# A minibinder against a Streptomyces SH3 domain-containing protein

The starting design was a 64-residue minibinder that sat with its fourth strand along a loop of the target, an SH3 domain-containing protein from Streptomyces.

Target sequence: MKSVVRRRGAIVAALSAGALALATGNASAANALIHVTSGAGAGVYNTTHTRFGKVGIPDLGFGDAIVADCWDRGDNLSNHGNVWYHTVSERYTAGTGQELFVTGWTYGAYVDGNEAFHSGDIPEC

Starting binder: QLMKVNDRYVIIEIKRDDEKKFLVATVYDLETGKTYIFVQNKLPGETWEEVYEKLLEKIREVLQ

In silico complex, binder last:
Amino acid sequence: MKSVVRRRGAIVAALSAGALALATGNASAANALIHVTSGAGAGVYNTTHTRFGKVGIPDLGFGDAIVADCWDRGDNLSNHGNVWYHTVSERYTAGTGQELFVTGWTYGAYVDGNEAFHSGDIPEC
Amino acid sequence: QLMKVNDRYVIIEIKRDDEKKFLVATVYDLETGKTYIFVQNKLPGETWEEVYEKLLEKIREVLQ
């Protein structure tokens, strides 16, 4: 479970990042912080099709996190579905926890078992 | 060597990884003293000049 961060509506740079939709309901598509709860290892890929390779950063593991803004269809890996998260940043728990701004795609099943997709946390691209 | 993004943010380093096909920029926030890391991958058919421009655009977009 994600720890409860105080809602900082007055202080929150989230207003500038469009995350106000999370505080006041649906304004526009908002970025979602998605924790990696799968132990499979989630690569950050150049596209939703793995034949185009990974971005050359380390795979995400349990306890890491991504920020995603939408999902799209792509390769079906090991019969776990075709849902991919458009990833705009990520963090590694083993490091400083510093946000790394990268654009790529992570396989939803290997991130959180498609939970964010099923819950409607992010829209279709 | 150093490139200002604006009055607040300065790119202090850009590294190129030819093997893994990306650029990594380290950006320093003059107000808080914190750093931000940006990664821009190079797709097939792109030149490194194009990758560099994409990296700068992303930095400007995120950090104003």
């Amino acid at each position: 479970m994600k720890s409860v961060v105080r809602r900082r509506g007055a202080i929150v740079a989230a207003l500038s990042a469009g995350a106000l939709a999370l505080a006041t309901g649906n304004a526009s598509a908002a970025n979602a912080l998605i924790h990696v709860t799968s132990g499979a290892g989630a690569g950050v890929y150049n596209t939703t099709h793995t034949r185009f390779g990974k971005v050359g950063i380390p795979d995400l593991g349990f306890g890491d996190a991504i920020v995603a803004d939408c999902w799209d269809r792509g390769d079906n890996l090991s019969n776990h579905g075709n849902v991919w998260y458009h990833t705009v940043s990520e963090r590694y728990t083993a490091g400083t926890g510093q946000e790394l701004f990268v654009t790529g795609w992570t396989y939803g099943a290997y991130v959180d078992g498609n939970e964010a997709f099923h819950s409607g946390d992010i829209p279709e691209c | 060597q150093l490139m200002k993004v604006n009055d607040r943010y300065v790119i202090i380093e850009i590294k190129r990884d030819d093997e893994k096909k990306f650029l990594v920029a380290t950006v320093y926030d003059l107000e808080t003293g914190k750093t931000y890391i940006f990664v821009q991958n190079k797709l097939p058919g792109e030149t490194w000049e194009e990758v560099y421009e994409k990296l700068l655009e992303k930095i400007r977009e995120v950090l104003q």

The structures and binding effects were all model predictions, and experiments might show something different.

On that strand, binder Ile37 and Val39 made backbone hydrogen bonds with target Phe101, while Tyr36, Phe38 and the helix residue Val62 gathered around it. Binder Thr35, Asn41 and Lys58 hydrogen-bonded to target Gln98, Asn46 and Thr103, respectively. Each new design was made from the best so far, called the working design.

## The fourth strand and the contacts at target Gly56

The first design had threonine in place of Tyr36, alanine in place of Val39 and threonine in place of Leu43. Versus the start, it was predicted to bind far worse. Originally these side chains met target Phe101, the Leu100 and Val102 pair, and Asn46, respectively. Shrinking them all probably removed too much nonpolar surface, but no reliable pose emerged to confirm that.

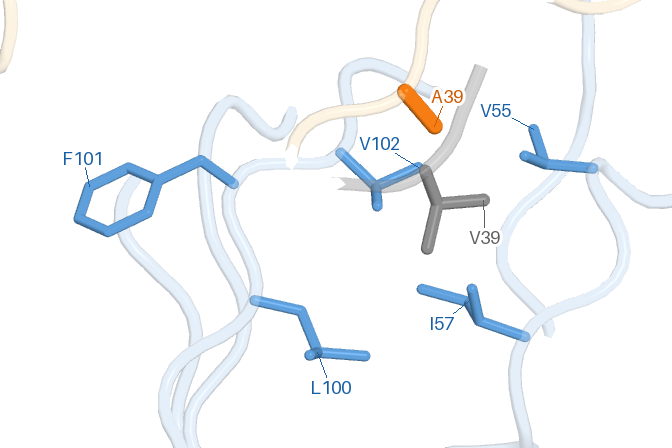
Alanine in place of Val39 near target Leu100, Phe101 and Val102, with the old side chain gray, the new one orange and target residues blue. Dashes in these pictures mark polar contacts in a single prediction; the description keeps to bonds found in a majority of the models.

Applied to the starting binder, asparagine in place of Lys20 was predicted to be detrimental to binding. Both residues reached target Gly56 from a binder loop. Asparagine is shorter and uncharged, but the contacts did not explain the loss.

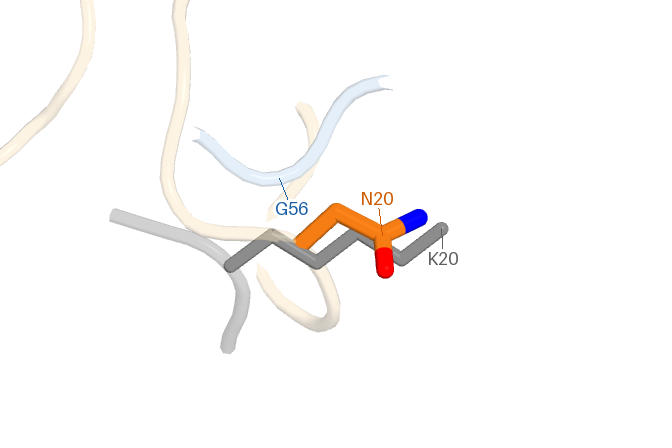
Asparagine in place of Lys20, beside target Gly56.

When serine went in place of Tyr36, lysine in place of Phe38 and leucine in place of Val39, predicted affinity fell sharply. The binder could not be placed with confidence. Trading the aromatic rings around target Phe101 for polar and charged groups was a plausible cause, though the leucine could have contributed.

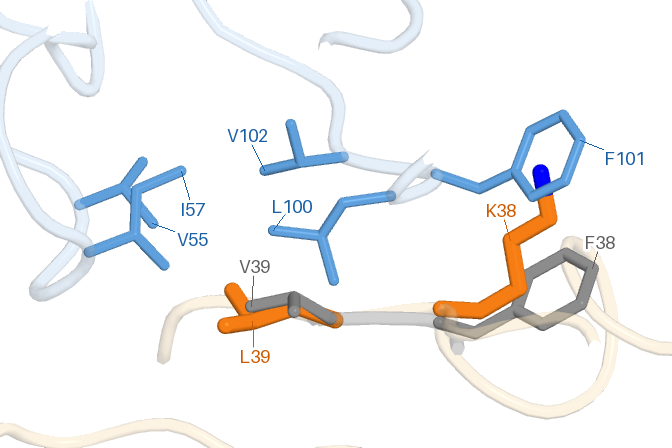
Leucine in place of Val39 and lysine in place of Phe38, laid onto the earlier pose near target Leu100, Phe101 and Val102.

Leucine in place of Phe22, isoleucine in place of Val39 and arginine in place of Val62 were checked computationally and looked like an upgrade. Leu22, on the third strand, still met target Gly56, and Arg62 still lay against target Phe101. Ile39 kept valine's contacts and also reached target Ile57. Isoleucine adds a carbon while preserving the branching that suits a strand, so it may have filled this hydrophobic patch better, although no change was isolated. This became the working design.

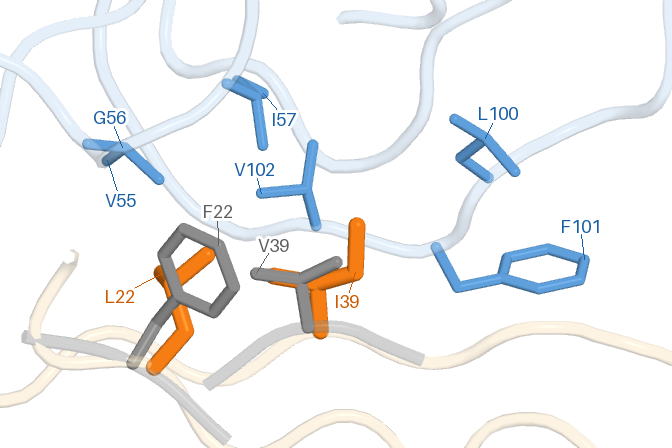
Isoleucine in place of Val39 and leucine in place of Phe22, with target Gly56, Ile57, Leu100 and Val102.

## Position 41 and the surrounding interface

The computed binding call for glutamine in place of Asn41 was a large loss. On the fourth strand, asparagine had hydrogen-bonded to target Asn46 and rested against target Val55. Glutamine carries the same amide one carbon farther out, yet gave no dependable pose, suggesting that reach mattered here.

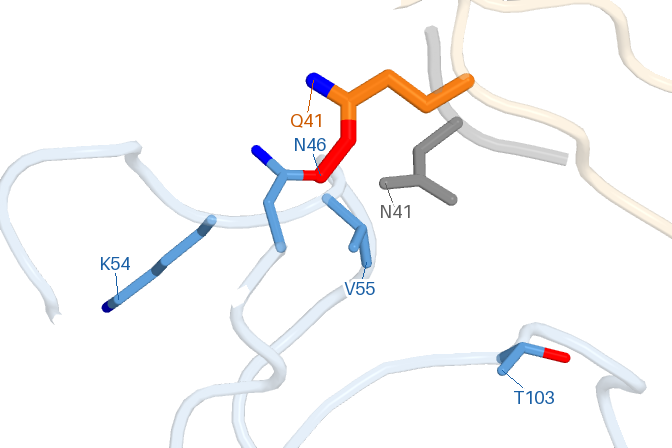
Glutamine in place of Asn41, near target Asn46 and Val55.

Here is what methionine in place of Leu22, phenylalanine in place of Asn41 and alanine in place of Glu53 did: they greatly lowered predicted affinity. The pose was again uncertain. Glu53, on the helix, had made no consistent target contact. I would suspect the phenylalanine, which is bulky and cannot reproduce the hydrogen bond to target Asn46, but the changes were not separated.

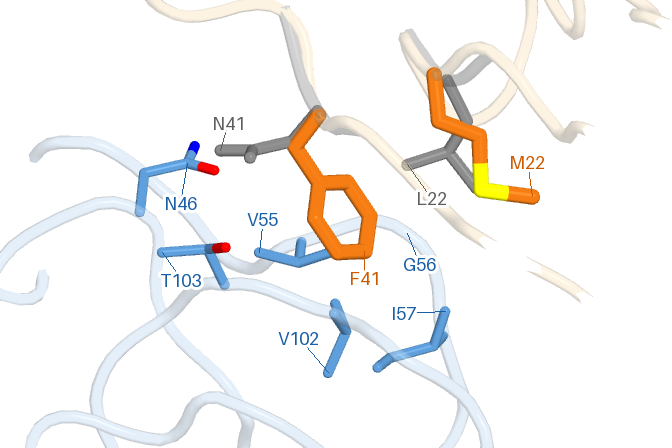
Phenylalanine in place of Asn41 and methionine in place of Leu22, laid onto the earlier pose near target Asn46, Val55 and Gly56.

Versus the working design, one with leucine in place of Tyr36, glutamine in place of Asn41 and isoleucine in place of Arg62 was predicted to bind far worse. Leu36 and Ile62 both met target Phe101. Gln41 stayed against target Val55 but hydrogen-bonded to the Gly56 backbone instead of Asn46. Elsewhere, binder Ile37 picked up target Gln98 and binder Lys20 left Gly56. Having been costly alone, the glutamine was the likeliest cause.

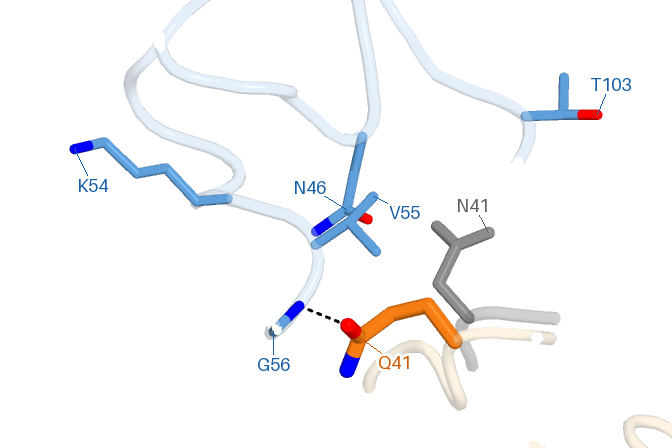
Glutamine in place of Asn41, with target Asn46, Val55 and Gly56.

Applied together, methionine in place of Leu22, tryptophan in place of Phe38 and leucine in place of Lys58 were predicted to harm binding. Met22 reached target Ile57 as well as Gly56, and Trp38 remained against target Phe101. However, Leu58 only grazed target Thr103, where lysine had made a hydrogen bond, and binder Arg62 came off Phe101. Looser helix contacts may have outweighed the added one.

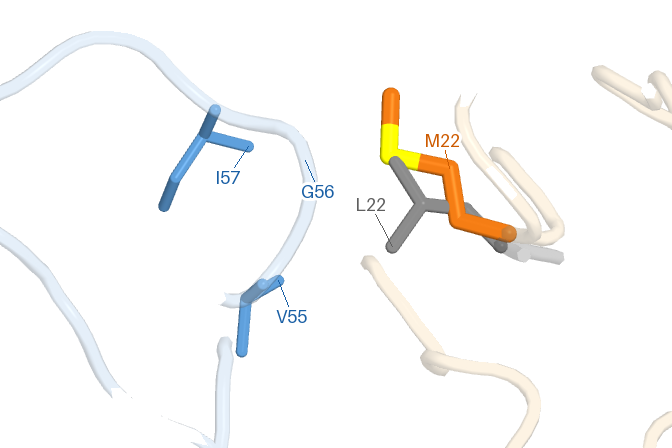
Methionine in place of Leu22, beside target Val55, Gly56 and Ile57.

When methionine was put in place of Asn41, modelled affinity dropped steeply. No convincing pose remained. Methionine is flexible, but it is longer than asparagine and lacks its amide. Taken with glutamine and phenylalanine, it suggested that the site beside target Asn46 favored a short, polar side chain.

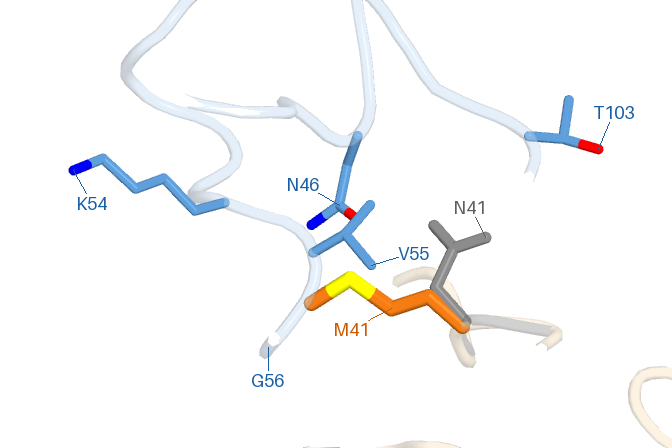
Methionine in place of Asn41, laid onto the earlier pose near target Asn46 and Val55.

## The helix and the surface around target Phe101

Checked computationally, methionine in place of Lys58 looked like an upgrade. This helix position gave up its hydrogen bond to target Thr103 and settled against target Val102. Binder Arg62 left Phe101 and took over the bond to Thr103, while binder Lys20 lost its hold on Gly56. A long, unbranched, nonpolar chain probably suited Val102, which the branched leucine had not engaged. The change was carried forward.

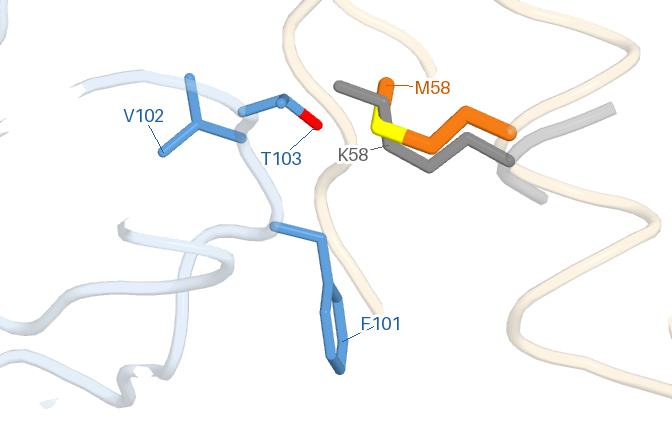
Methionine in place of Lys58, with target Phe101, Val102 and Thr103.

For leucine in place of Tyr36, alanine in place of Lys42 and lysine in place of Tyr52, the predicted binding call was a gain. Leu36 lay against target Phe101 as tyrosine had, so that contact needed no aromatic ring. Neither loop position 42 nor helix position 52 touched the target steadily, before or after, and the contacts left the gain unexplained. All three changes entered the working design.

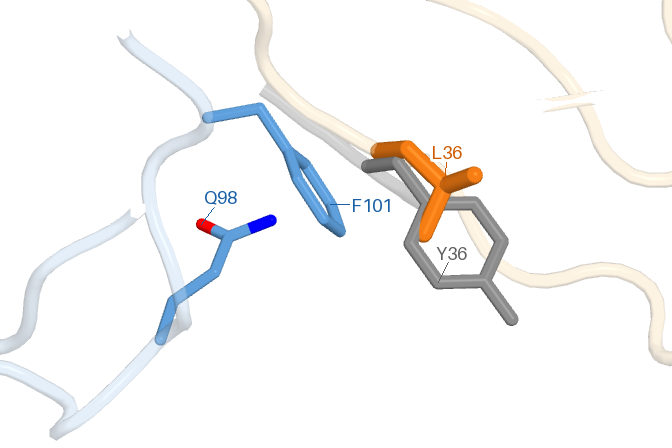
Leucine in place of Tyr36, near target Gln98 and Phe101.

What phenylalanine in place of Leu22, methionine in place of Leu43 and asparagine in place of Arg62 did was lower the expected affinity. Positions 22 and 43 kept their respective contacts with target Gly56 and Asn46. In the working design, Arg62 by now lay against target Val88 and hydrogen-bonded to Thr103 and the backbones of Val88 and Val102. The much shorter asparagine merely brushed Phe101, which may account for part of the loss.

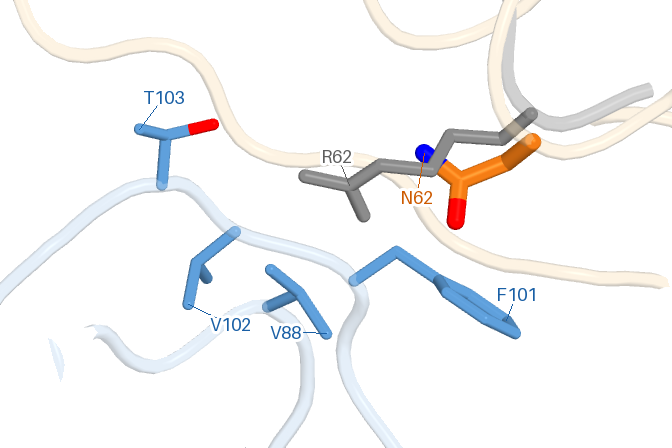
Asparagine in place of Arg62, with target Val88, Phe101, Val102 and Thr103.

## The paired strand and the loop at position 20

Versus the working design, tryptophan in place of Ile37 bound far worse in the prediction. Trp37 kept the backbone pairing with target Phe101 and the contact with Leu100, and even added Gln98, but the pose shifted. The large indole probably could not be accommodated without displacing the binder.

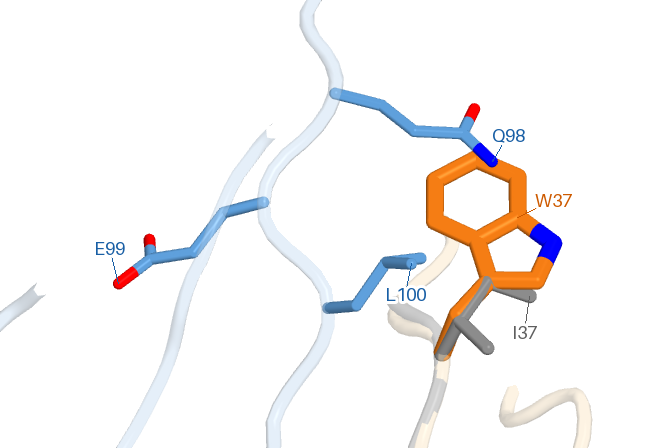
Tryptophan in place of Ile37, beside target Gln98, Glu99 and Leu100.

Applied to the working design, glycine in place of Leu36 was predicted to be severely detrimental. The contact with target Phe101 vanished and the binder moved, leaving Gly36 just grazing target Leu20. Binder Thr35 lost its backbone hydrogen bond to Gln98, while binder Asn41 gained one to the Gly56 backbone. Glycine offers no side chain and tends to loosen a strand, and either could have mattered.

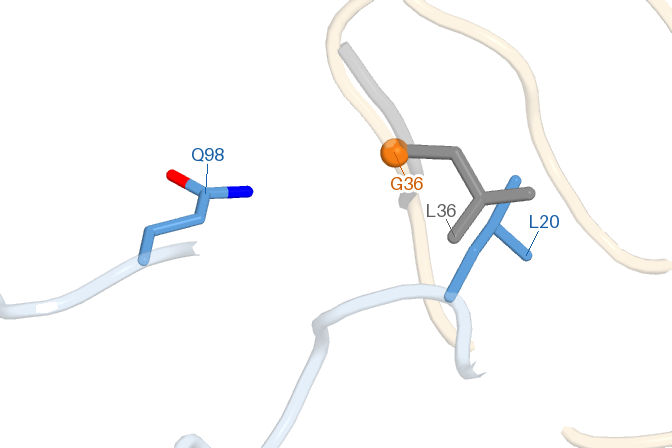
Glycine in place of Leu36, with the old binder laid onto the new pose near target Leu20 and Gln98.

When lysine went in place of Leu36, valine in place of Ile39 and valine in place of Arg62, predicted affinity roughly held. Lys36 still met target Phe101, presumably through its hydrocarbon stem. Val39 kept its backbone pairing but lost target Ile57, Leu100 and Val102, and Val62 exchanged arginine's network for contact with Phe101. The changes may have offset one another, but neither Ile39 nor Arg62 was indispensable in this combination. The working design stayed as it was.

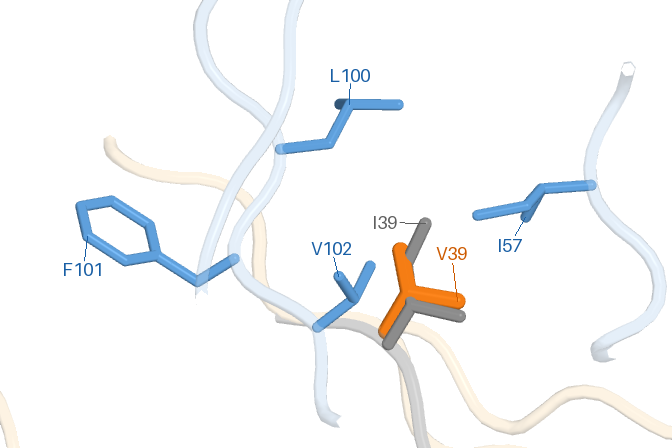
Valine in place of Ile39, with target Ile57, Leu100, Phe101 and Val102.

Leucine in place of Lys20, checked computationally, looked like a downgrade. Both side chains made only glancing contact with target Gly56, so the interface offered no clear reason. Like asparagine earlier, leucine removed a positive charge, which may have mattered to this loop or at longer range.

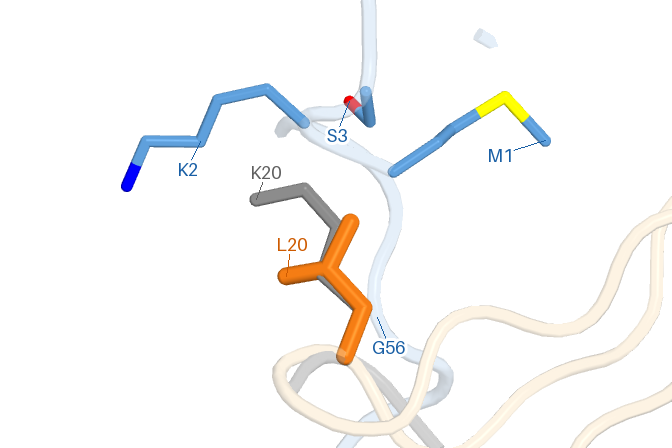
Leucine in place of Lys20, with the old binder laid onto the new pose and target Met1, Lys2, Ser3 and Gly56 drawn.

## The whole interface

The best design combined leucine in place of Phe22 and of Tyr36, isoleucine in place of Val39, alanine in place of Lys42, lysine in place of Tyr52, methionine in place of Lys58 and arginine in place of Val62. It was predicted to bind far better than the start, with a confidently modelled interface.

Final binder: QLMKVNDRYVIIEIKRDDEKKLLVATVYDLETGKTLIFIQNALPGETWEEVKEKLLEMIRERLQ

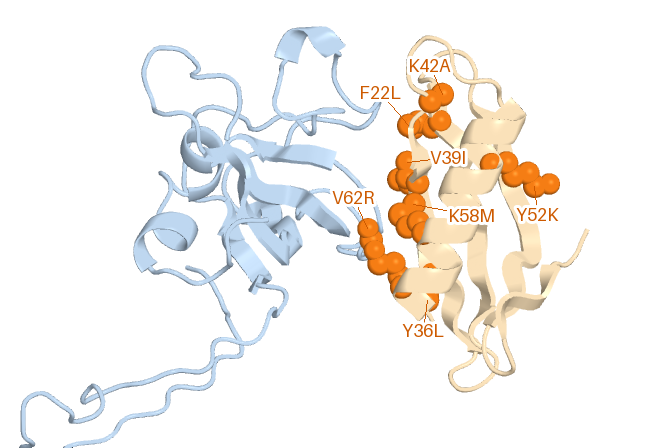
The final complex, with the target pale blue, the binder pale orange and side chains that differ from the start as orange spheres.

The predictions favored a binder strand paired with the backbone of target Phe101 through positions 37 and 39, carrying isoleucine at 37 and isoleucine or valine at 39. They favored enough side chain at 36 to reach Phe101, as leucine, tyrosine and lysine did, with phenylalanine retained at 38. Farther out, they preferred Asn41 facing target Asn46 and, for less clear reasons, Lys20. On the helix, they favored methionine at 58 against target Val102, while arginine at 62 supplied hydrogen bonds and valine was tolerated there in one combination.

The changes to avoid, by these predictions, were a bulky ring at 37, glycine at 36, longer side chains at 41, asparagine or leucine at 20, and stripping several nonpolar side chains from the strand at once.